# Side-chain edits in a minibinder against a reactive intermediate/imine deaminase

The target is a reactive intermediate/imine deaminase from the Terrabacteria group, and the binder is a 90-residue minibinder.

Target sequence: MTNHCLGEGKNMATQVRTDSAPTPAGGYSQALVVNGLIFTAGMGPIDPATGQLVGQDIEEQTSLVLRNLDEVLRAGGSCLARVVKATVHLADLADFAVFDRTYRTLMSEPYPVRTTVGSTLPPGMLVEIDFVAVVDGDR

Starting binder sequence: MKIKKVFLNDGKGLWVVAKLEDGKYHVILHYDKKKLTADKALDKALDFLAKALKGQLKAGADAKEIRKTIKVKAKSSKNLGYLHFVIPVK

Backbone model:
């Protein structure tokens, strides 16, 4: 007799999907909702309609990433104001100050806890972010 | 007391944030080019901002007055527009 995984045959998470944010380019979901929390994929500065990278500098790319994440969050019953954790990947840490200034313009206080790291990203992509946020008006 | 941030996502292709920093409201907006022209997106955003920030703007009380005084940085992709500008505090 083969063993089965705990949770087999039950959906442990609710998938979030919207055409207002980039379609996944691989084997992942835009976000999953689990236990009143929404976990997003890493999001780049991608035009949802074409799948193409857009934005000529870190400021423009950061704003588009946050716009894309807000669309995913809203599709899952959340929004940028409900984010509790941010993971930020920058292609070049020299962009940190401009990134953070743009990020602070778009995010709400109290700011989420955050990790910011330098990473190798696809060519032309300066920033990629994922979020964890609270769903359904409970804080 | 000054309003520090206002936000609009109208669900019809307009996404707007304005945040107070150093005596200016920094405004970023994205708009869906299939639904809005740059001019219409700007007008809708400024109408929202004039109402939401009433009494706080140097440029005065309505969208037409604000539009005359701002310099708009515009960029776009095929389907998504981006506008950036600042509005001084009164």
């Amino acid at each position: 007799m083969t063993n089965h995984c705990l949770g087999e045959g039950k959906n442990m998470a609710t998938q979030v999907r919207t055409d207002s944010a980039p379609t996944p380019a691989g084997g992942y979901s835009q976000a999953l909702v689990v236990n009143g929390l929404i976990f997003t994929a890493g999001m780049g500065p991608i035009d949802p309609a074409t799948g193409q990278l857009v934005g000529q500098d870190i400021e423009e790319q950061t704003s588009l990433v946050l716009r894309n994440l807000d669309e995913v969050l809203r599709a899952g019953g959340s929004c940028l104001a409900r984010v509790v954790k941010a993971t930020v990947h920058l292609a070049d840490l020299a962009d940190f100050a401009v990134f953070d200034r743009t990020y602070r313009t778009l995010m709400s206080e109290p700011y989420p806890v955050r990790t910011t790291v330098g990473s190798t990203l696809p060519p032309g992509m300066l920033v990629e972010i994922d979020f964890v946020a609270v769903v359904d008006g409970d804080r | 007391m000054k309003i520090k941030k206002v936000f609009l996502n109208d669900g019809k292709g307009l996404w707007v944030v304005a945040k107070l920093e150093d005596g200016k409201y920094h405004v970023i907006l994205h708009y869906d080019k299939k639904k809005l022209t740059a001019d219409k997106a700007l007008d809708k955003a400024l109408d929202f901002l004039a109402k939401a920030l009433k009494g706080q703007l140097k440029a005065g009380a309505d969208a037409k007055e604000i539009r005359k005084t701002i310099k708009v940085k515009a960029k776009s992709s095929k389907n998504l527009g981006y506008l950036h500008f600042v509005i001084p505090v009164k």

The site is a helical surface bordered by loops. It combines acidic target residues (D47, D57, E59, E60), a mixed-charge stretch (R67, D70, E71, R74) and nonpolar side chains (V54, L64, L66, L106). All structures and outcomes described here are computational predictions, untested by experiment.

Each step edits the template, meaning the best design so far. The first template is the starting binder, which cannot be placed on the target with confidence and so has no assignable contacts.

(1) The first step, F7K/N9K, puts two lysines on strand 1 of the binder. The calculation disfavors the pair, and it is dropped. The placement remains uncertain, so contacts cannot explain the result.

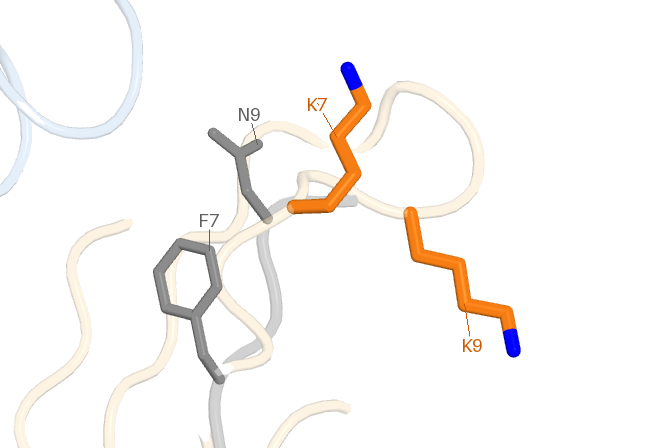
F7K/N9K with the old binder laid onto the new pose, old side chains gray and new ones orange; target residues, blue in other close-ups, are too distant to be drawn. Only one of the repeated predictions is pictured each time, with dashes for its possible hydrogen bonds; the description keeps to bonds found in a majority of the models.

(2) F7E/L80H makes two nonpolar positions on strands 1 and 5 polar. Predicted affinity is essentially unchanged, and the template stays. Binder H80 rests against target V54, while E7 forms a salt bridge with target R74 but lies near D70, so attraction and repulsion may offset each other.

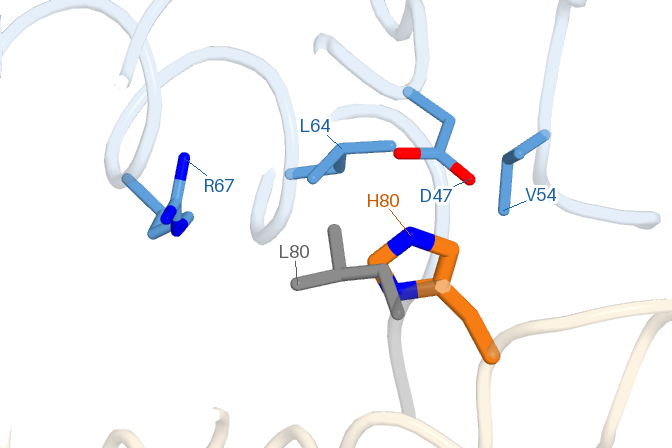
L80H with target D47, V54, L64 and R67.

(3) H30I/K35N replaces a histidine on strand 3 and a loop lysine. The calculation is indifferent, and the pair is not kept. Binder I30 lies against target S63 and R67, whereas N35 makes no lasting contact.

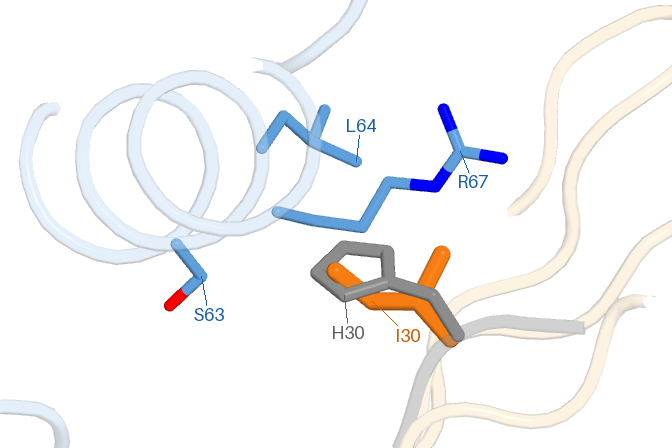
H30I with target S63, L64 and R67.

(4) K5G/H30E removes a side chain from strand 1 and adds an acid to strand 3. The modelled interaction gets weaker, and both edits are discarded. No reliable binding mode emerges to explain this, although glycine generally suits strands poorly.

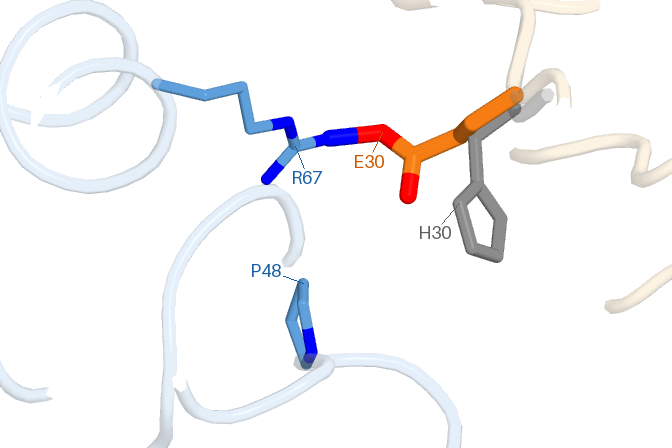
H30E with target P48 and R67, the old binder laid onto the new pose.

(5) W15R/K73I exchanges an aromatic ring for a charge on strand 2, and a charge for a hydrocarbon on strand 4. This is expected to reduce affinity, so the starting binder remains the template. Its position is still unresolved, and neither edit can be singled out.

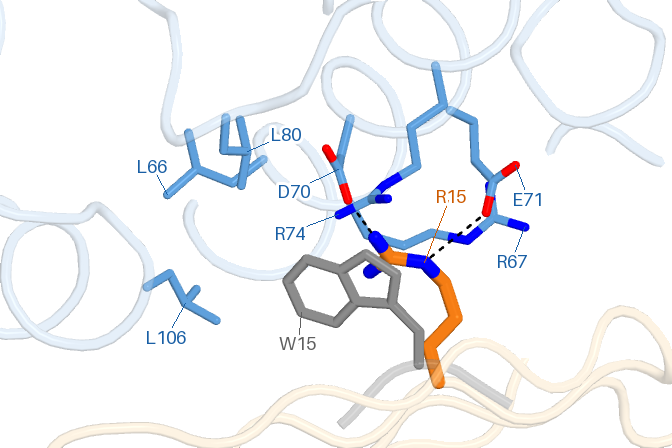
W15R with target L66, R67, D70, E71, R74, L80 and L106.

(6) K5Q substitutes a neutral amide for a strand 1 lysine with no assignable partner. Predicted affinity increases greatly, and this design becomes the template. The binder now has a defined placement, with Q5 hydrogen-bonding to target S108 and to the backbone of T105, L106 and M107. Glutamine both donates and accepts hydrogen bonds, which probably suits the backbone groups exposed where this target helix ends.

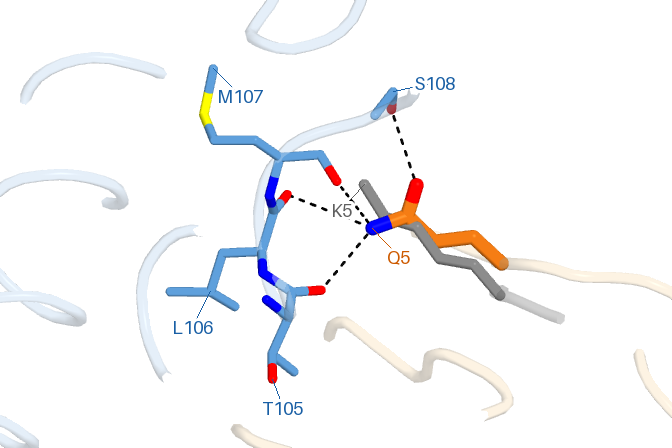
K5Q with target T105, L106, M107 and S108.

(7) N9P/N79G replaces two binder asparagines: N9 hydrogen-bonds to target E71 and touches R74, and N79 hydrogen-bonds to target D47. The pair is predicted to destabilize the complex severely and is rejected. The defined placement is lost. Removal of both amides may be responsible, as may proline's disruption of the strand.

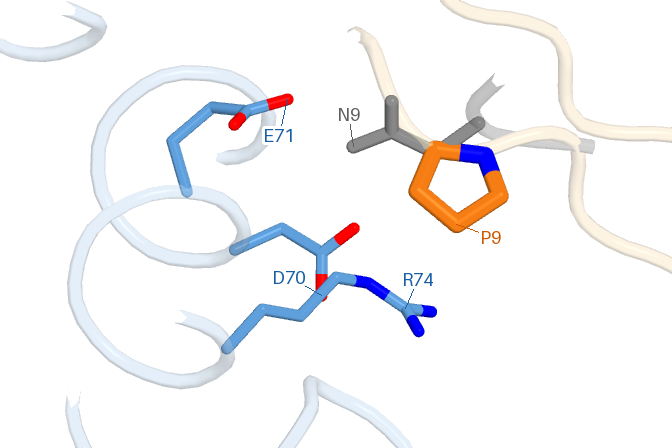
N9P with target D70, E71 and R74.

(8) H30I/L80I introduces two isoleucines. Binder H30 hydrogen-bonds to target S63 and contacts S63, L64 and R67, while binder L80 touches target D47 and L64. The calculation favors the pair, which is carried forward. I30 retains contact with S63 and R67, I80 keeps both partners, and binder Y82 now meets target S63. Isoleucine's preference for strands may help, but the two contributions cannot be separated.

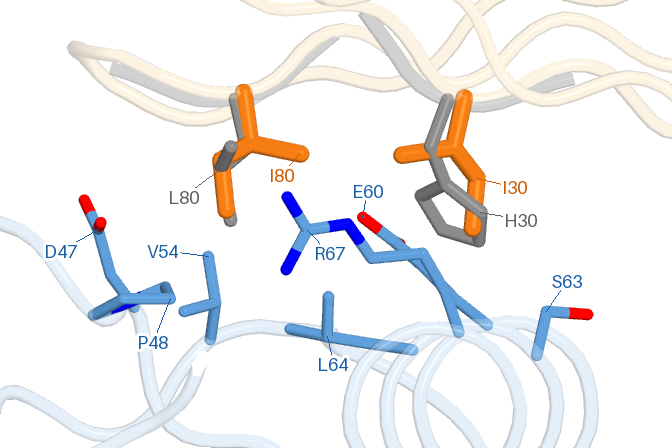
H30I/L80I with target D47, S63, L64, R67 and neighbouring residues.

(9) Q5E/N79L alters two amides. Binder Q5 hydrogen-bonds to target S108 and the T105 and M107 backbone, and binder N79 to target D47. The modelled interaction gets much weaker, and the template stands. E5 keeps only the S108 bond, plausibly because a carboxylate cannot donate to backbone carbonyls. L79 touches target D47, T50 and V54 without hydrogen bonding. Binder K75 gains a salt bridge to target E59, but binder I30, S77 and I80 lose packing, so the cost may have several sources.

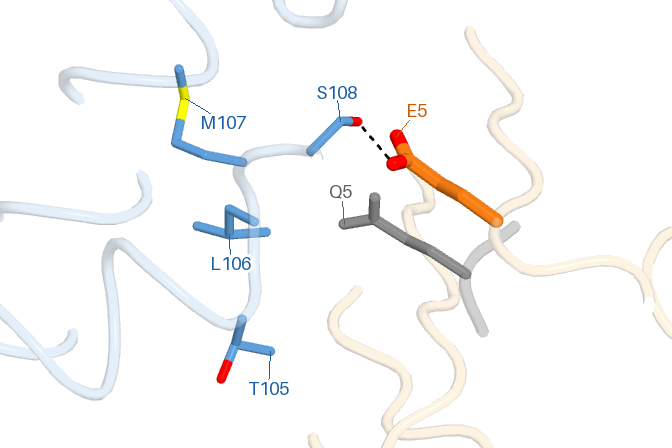
Q5E with target T105, L106, M107 and S108.

(10) A52K changes a residue on binder helix 1 that has no persistent target contact. The edit is expected to enhance affinity and joins the template. K52 has no steady partner either, so contacts do not explain the gain; long-range attraction to the acidic target is one possibility.

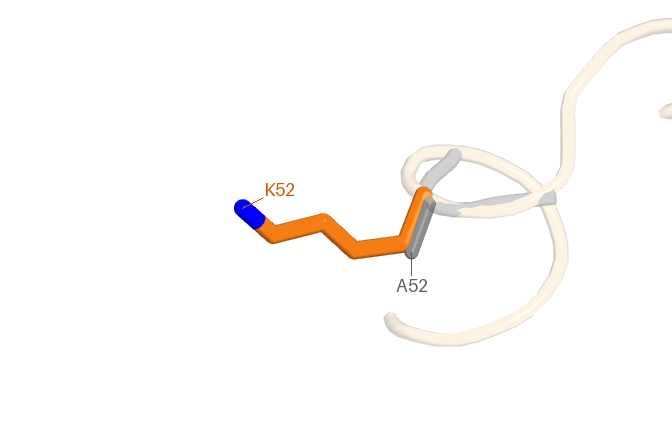
A52K, with no target residue near enough to be drawn.

(11) K75M removes the charge from a strand 4 lysine that forms a salt bridge with target D57 and lies against E60. Predicted affinity hardly moves, and the edit is not adopted. M75 still touches E60, and binder I80 gains contact with target V54. Either the bridge contributes little or the added packing compensates.

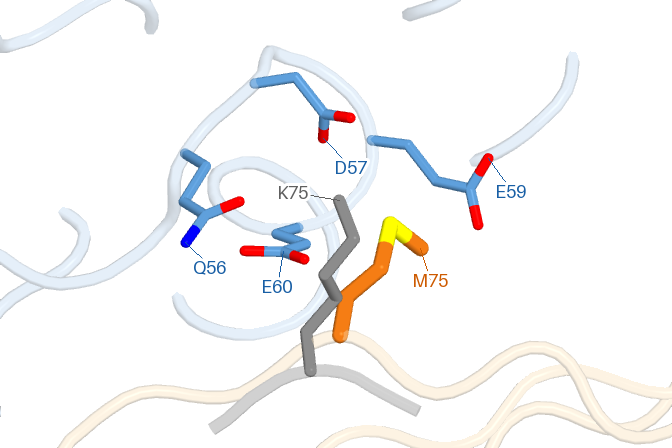
K75M with target Q56, D57, E59 and E60.

(12) I28L shifts the branch point of a strand 3 side chain resting on target L106. The calculation strongly disfavors it, and isoleucine is retained. L28 still meets L106, but salt bridges from binder E21 to target R104 and from binder K73 to target E59 disappear. The shape of this residue may therefore govern how the whole sheet sits.

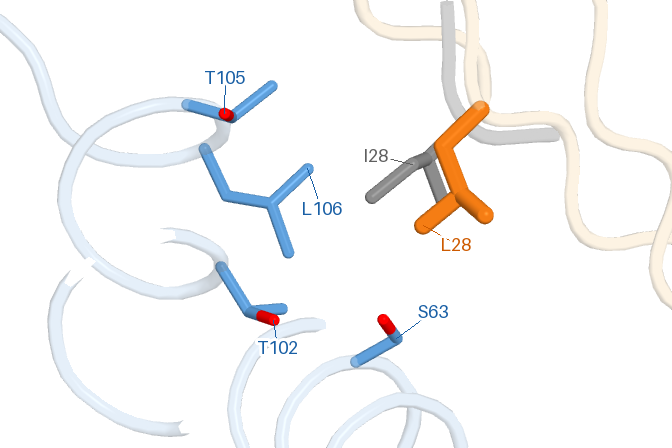
I28L with target S63, T102, T105 and L106.

(13) V17E places an acid on strand 2, where valine also contacts target L106. Predicted affinity decreases sharply, and the edit is dropped. The binder can no longer be placed reliably, probably because burying a charge against leucine is costly.

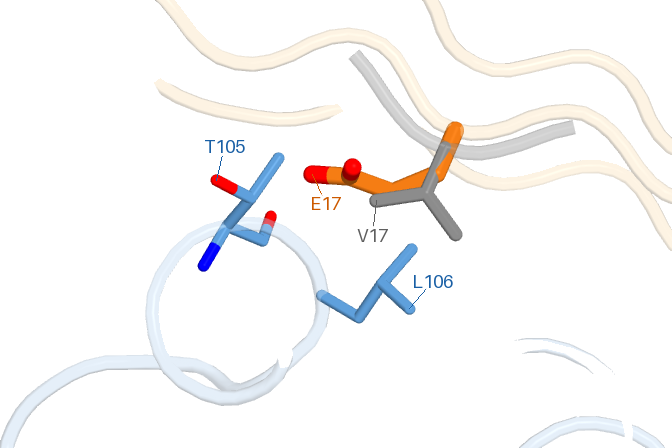
V17E with target T105 and L106.

(14) F7M/K75R replaces binder F7, which lies against target D70 and R74, and K75, which pairs with target D57 and touches E60. The edits are predicted to stabilize the complex, and both enter the template. M7 only grazes target D70, R74 and L80. R75 keeps the E60 contact, while binder K73 takes over the bridge to D57. Either a less bulky residue beside charged groups or the rearranged ion pairing could account for the gain.

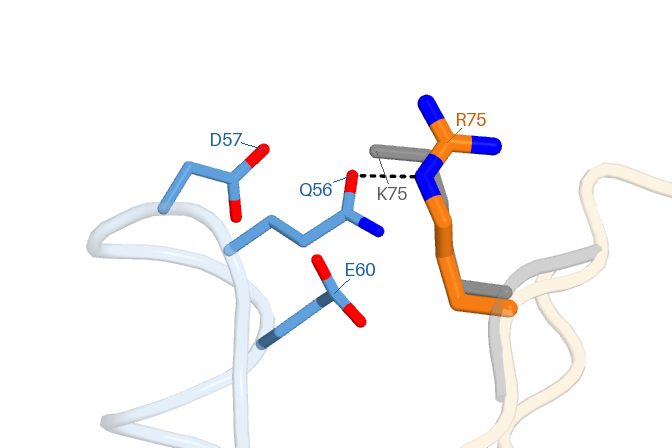
K75R with target Q56, D57 and E60.

(15) I80R puts a positive charge where binder isoleucine touches target D47. The modelled interaction gets weaker, so I80 stays. R80 forms a salt bridge with D47, and binder Y82 gains a hydrogen bond and packing with target E59. However, R80 also approaches target R67, and binder N79 loses its bond to D47, costs that appear to outweigh the gains.

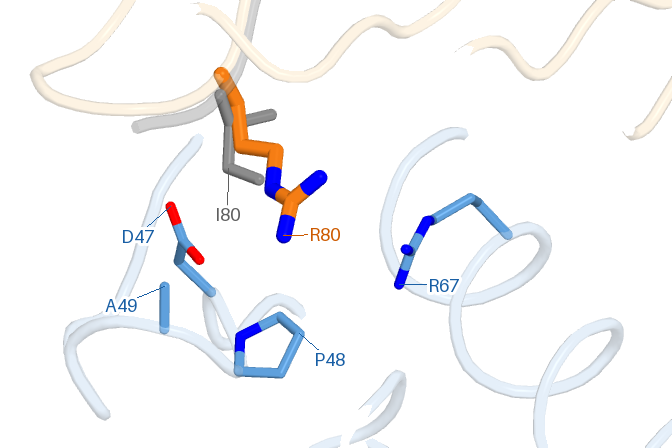
I80R with target D47, P48, A49 and R67.

(16) H84R lengthens a strand 5 residue that hydrogen-bonds to target E59. No appreciable change in affinity is expected, and histidine is kept. R84 lies against E59 and forms a salt bridge with it, apparently an even trade for the hydrogen bond.

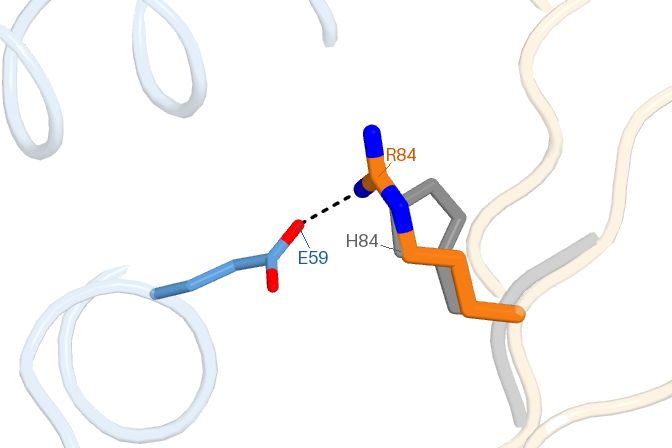
H84R with target E59.

(17) K19R/I80R combines the edit beside target D47 with one on strand 2, where K19 hydrogen-bonds to target Y111 and the R104 and M107 backbone and touches T105. The pair is expected to reduce affinity greatly and is rejected. R80 again pairs with D47 near R67, and the N79 bond is again lost. R19 gains a salt bridge to target E109 but loses the M107 bond. Since the loss exceeds that of I80R alone, lysine probably fits this backbone site better.

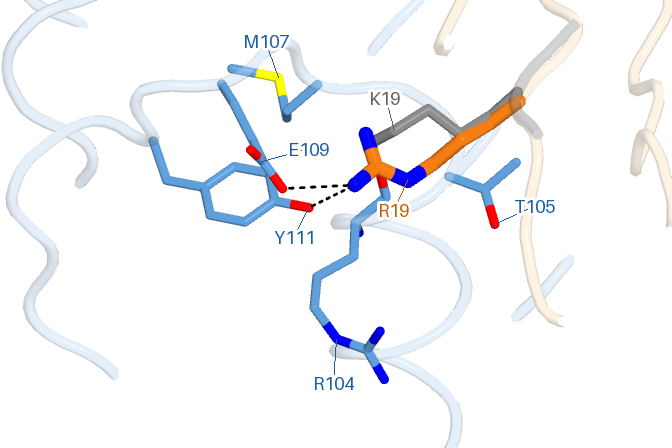
K19R with target R104, T105, M107, E109 and Y111.

(18) I28F enlarges the strand 3 residue facing target L106. Predicted affinity decreases, leaving the template unchanged. F28 reaches target E59 and T105 as well as L106, and binder K19 gains a salt bridge to target E109. Taken with I28L, this suggests that isoleucine's shape matters more than additional contact.

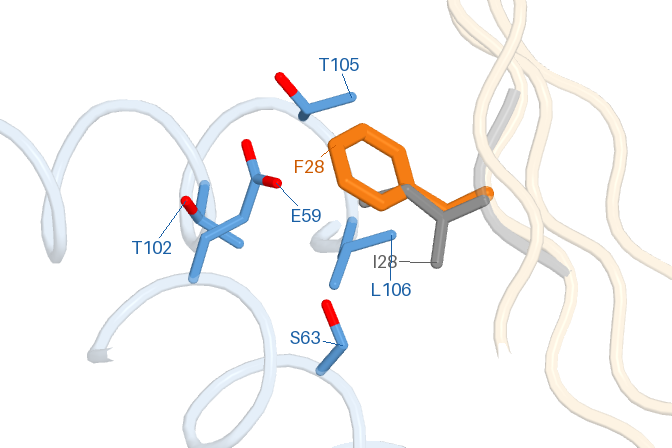
I28F with target E59, S63, T102, T105 and L106.

The best design is the template from step 14, carrying K5Q/F7M/H30I/A52K/K75R/L80I. The calculation strongly favors it over the start and predicts its interface with confidence.

Final binder sequence: MKIKQVMLNDGKGLWVVAKLEDGKYHVILIYDKKKLTADKALDKALDFLAKKLKGQLKAGADAKEIRKTIKVKARSSKNIGYLHFVIPVK

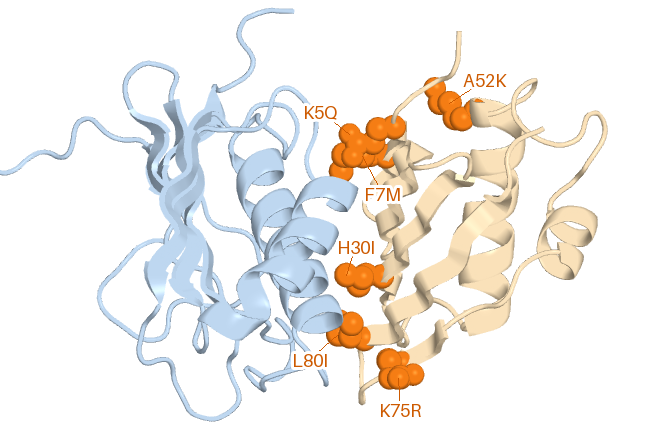
The final complex, with the target pale blue, the binder pale orange and side chains that differ from the start as orange spheres.

Against this target, the predictions favor a sheet that combines precise hydrogen bonds with compact nonpolar packing. Binder Q5, the clearest single gain, and K19 engage the target backbone from R104 to M107. Binder V17 and I28 cover target L106 with small, β-branched side chains, alongside W15, which spans target L66, R67, D70, L80 and L106, and I30, which rests on target S63 and R67. Binder N9 and N79 offer amides to target E71 and D47, respectively, with binder I80 also against D47. Binder K73, R75, Y82 and H84 face the acidic target patch of D57, E59 and E60, where positions 75 and 84 tolerate some substitution.

The predictions disfavor an acid at binder position 17, leucine or phenylalanine at 28, arginine at 80 and probably at 19, and paired edits that remove the amides at 5, 9 or 79. They favor preserving existing hydrogen bonds and fit over adding a salt bridge at their expense.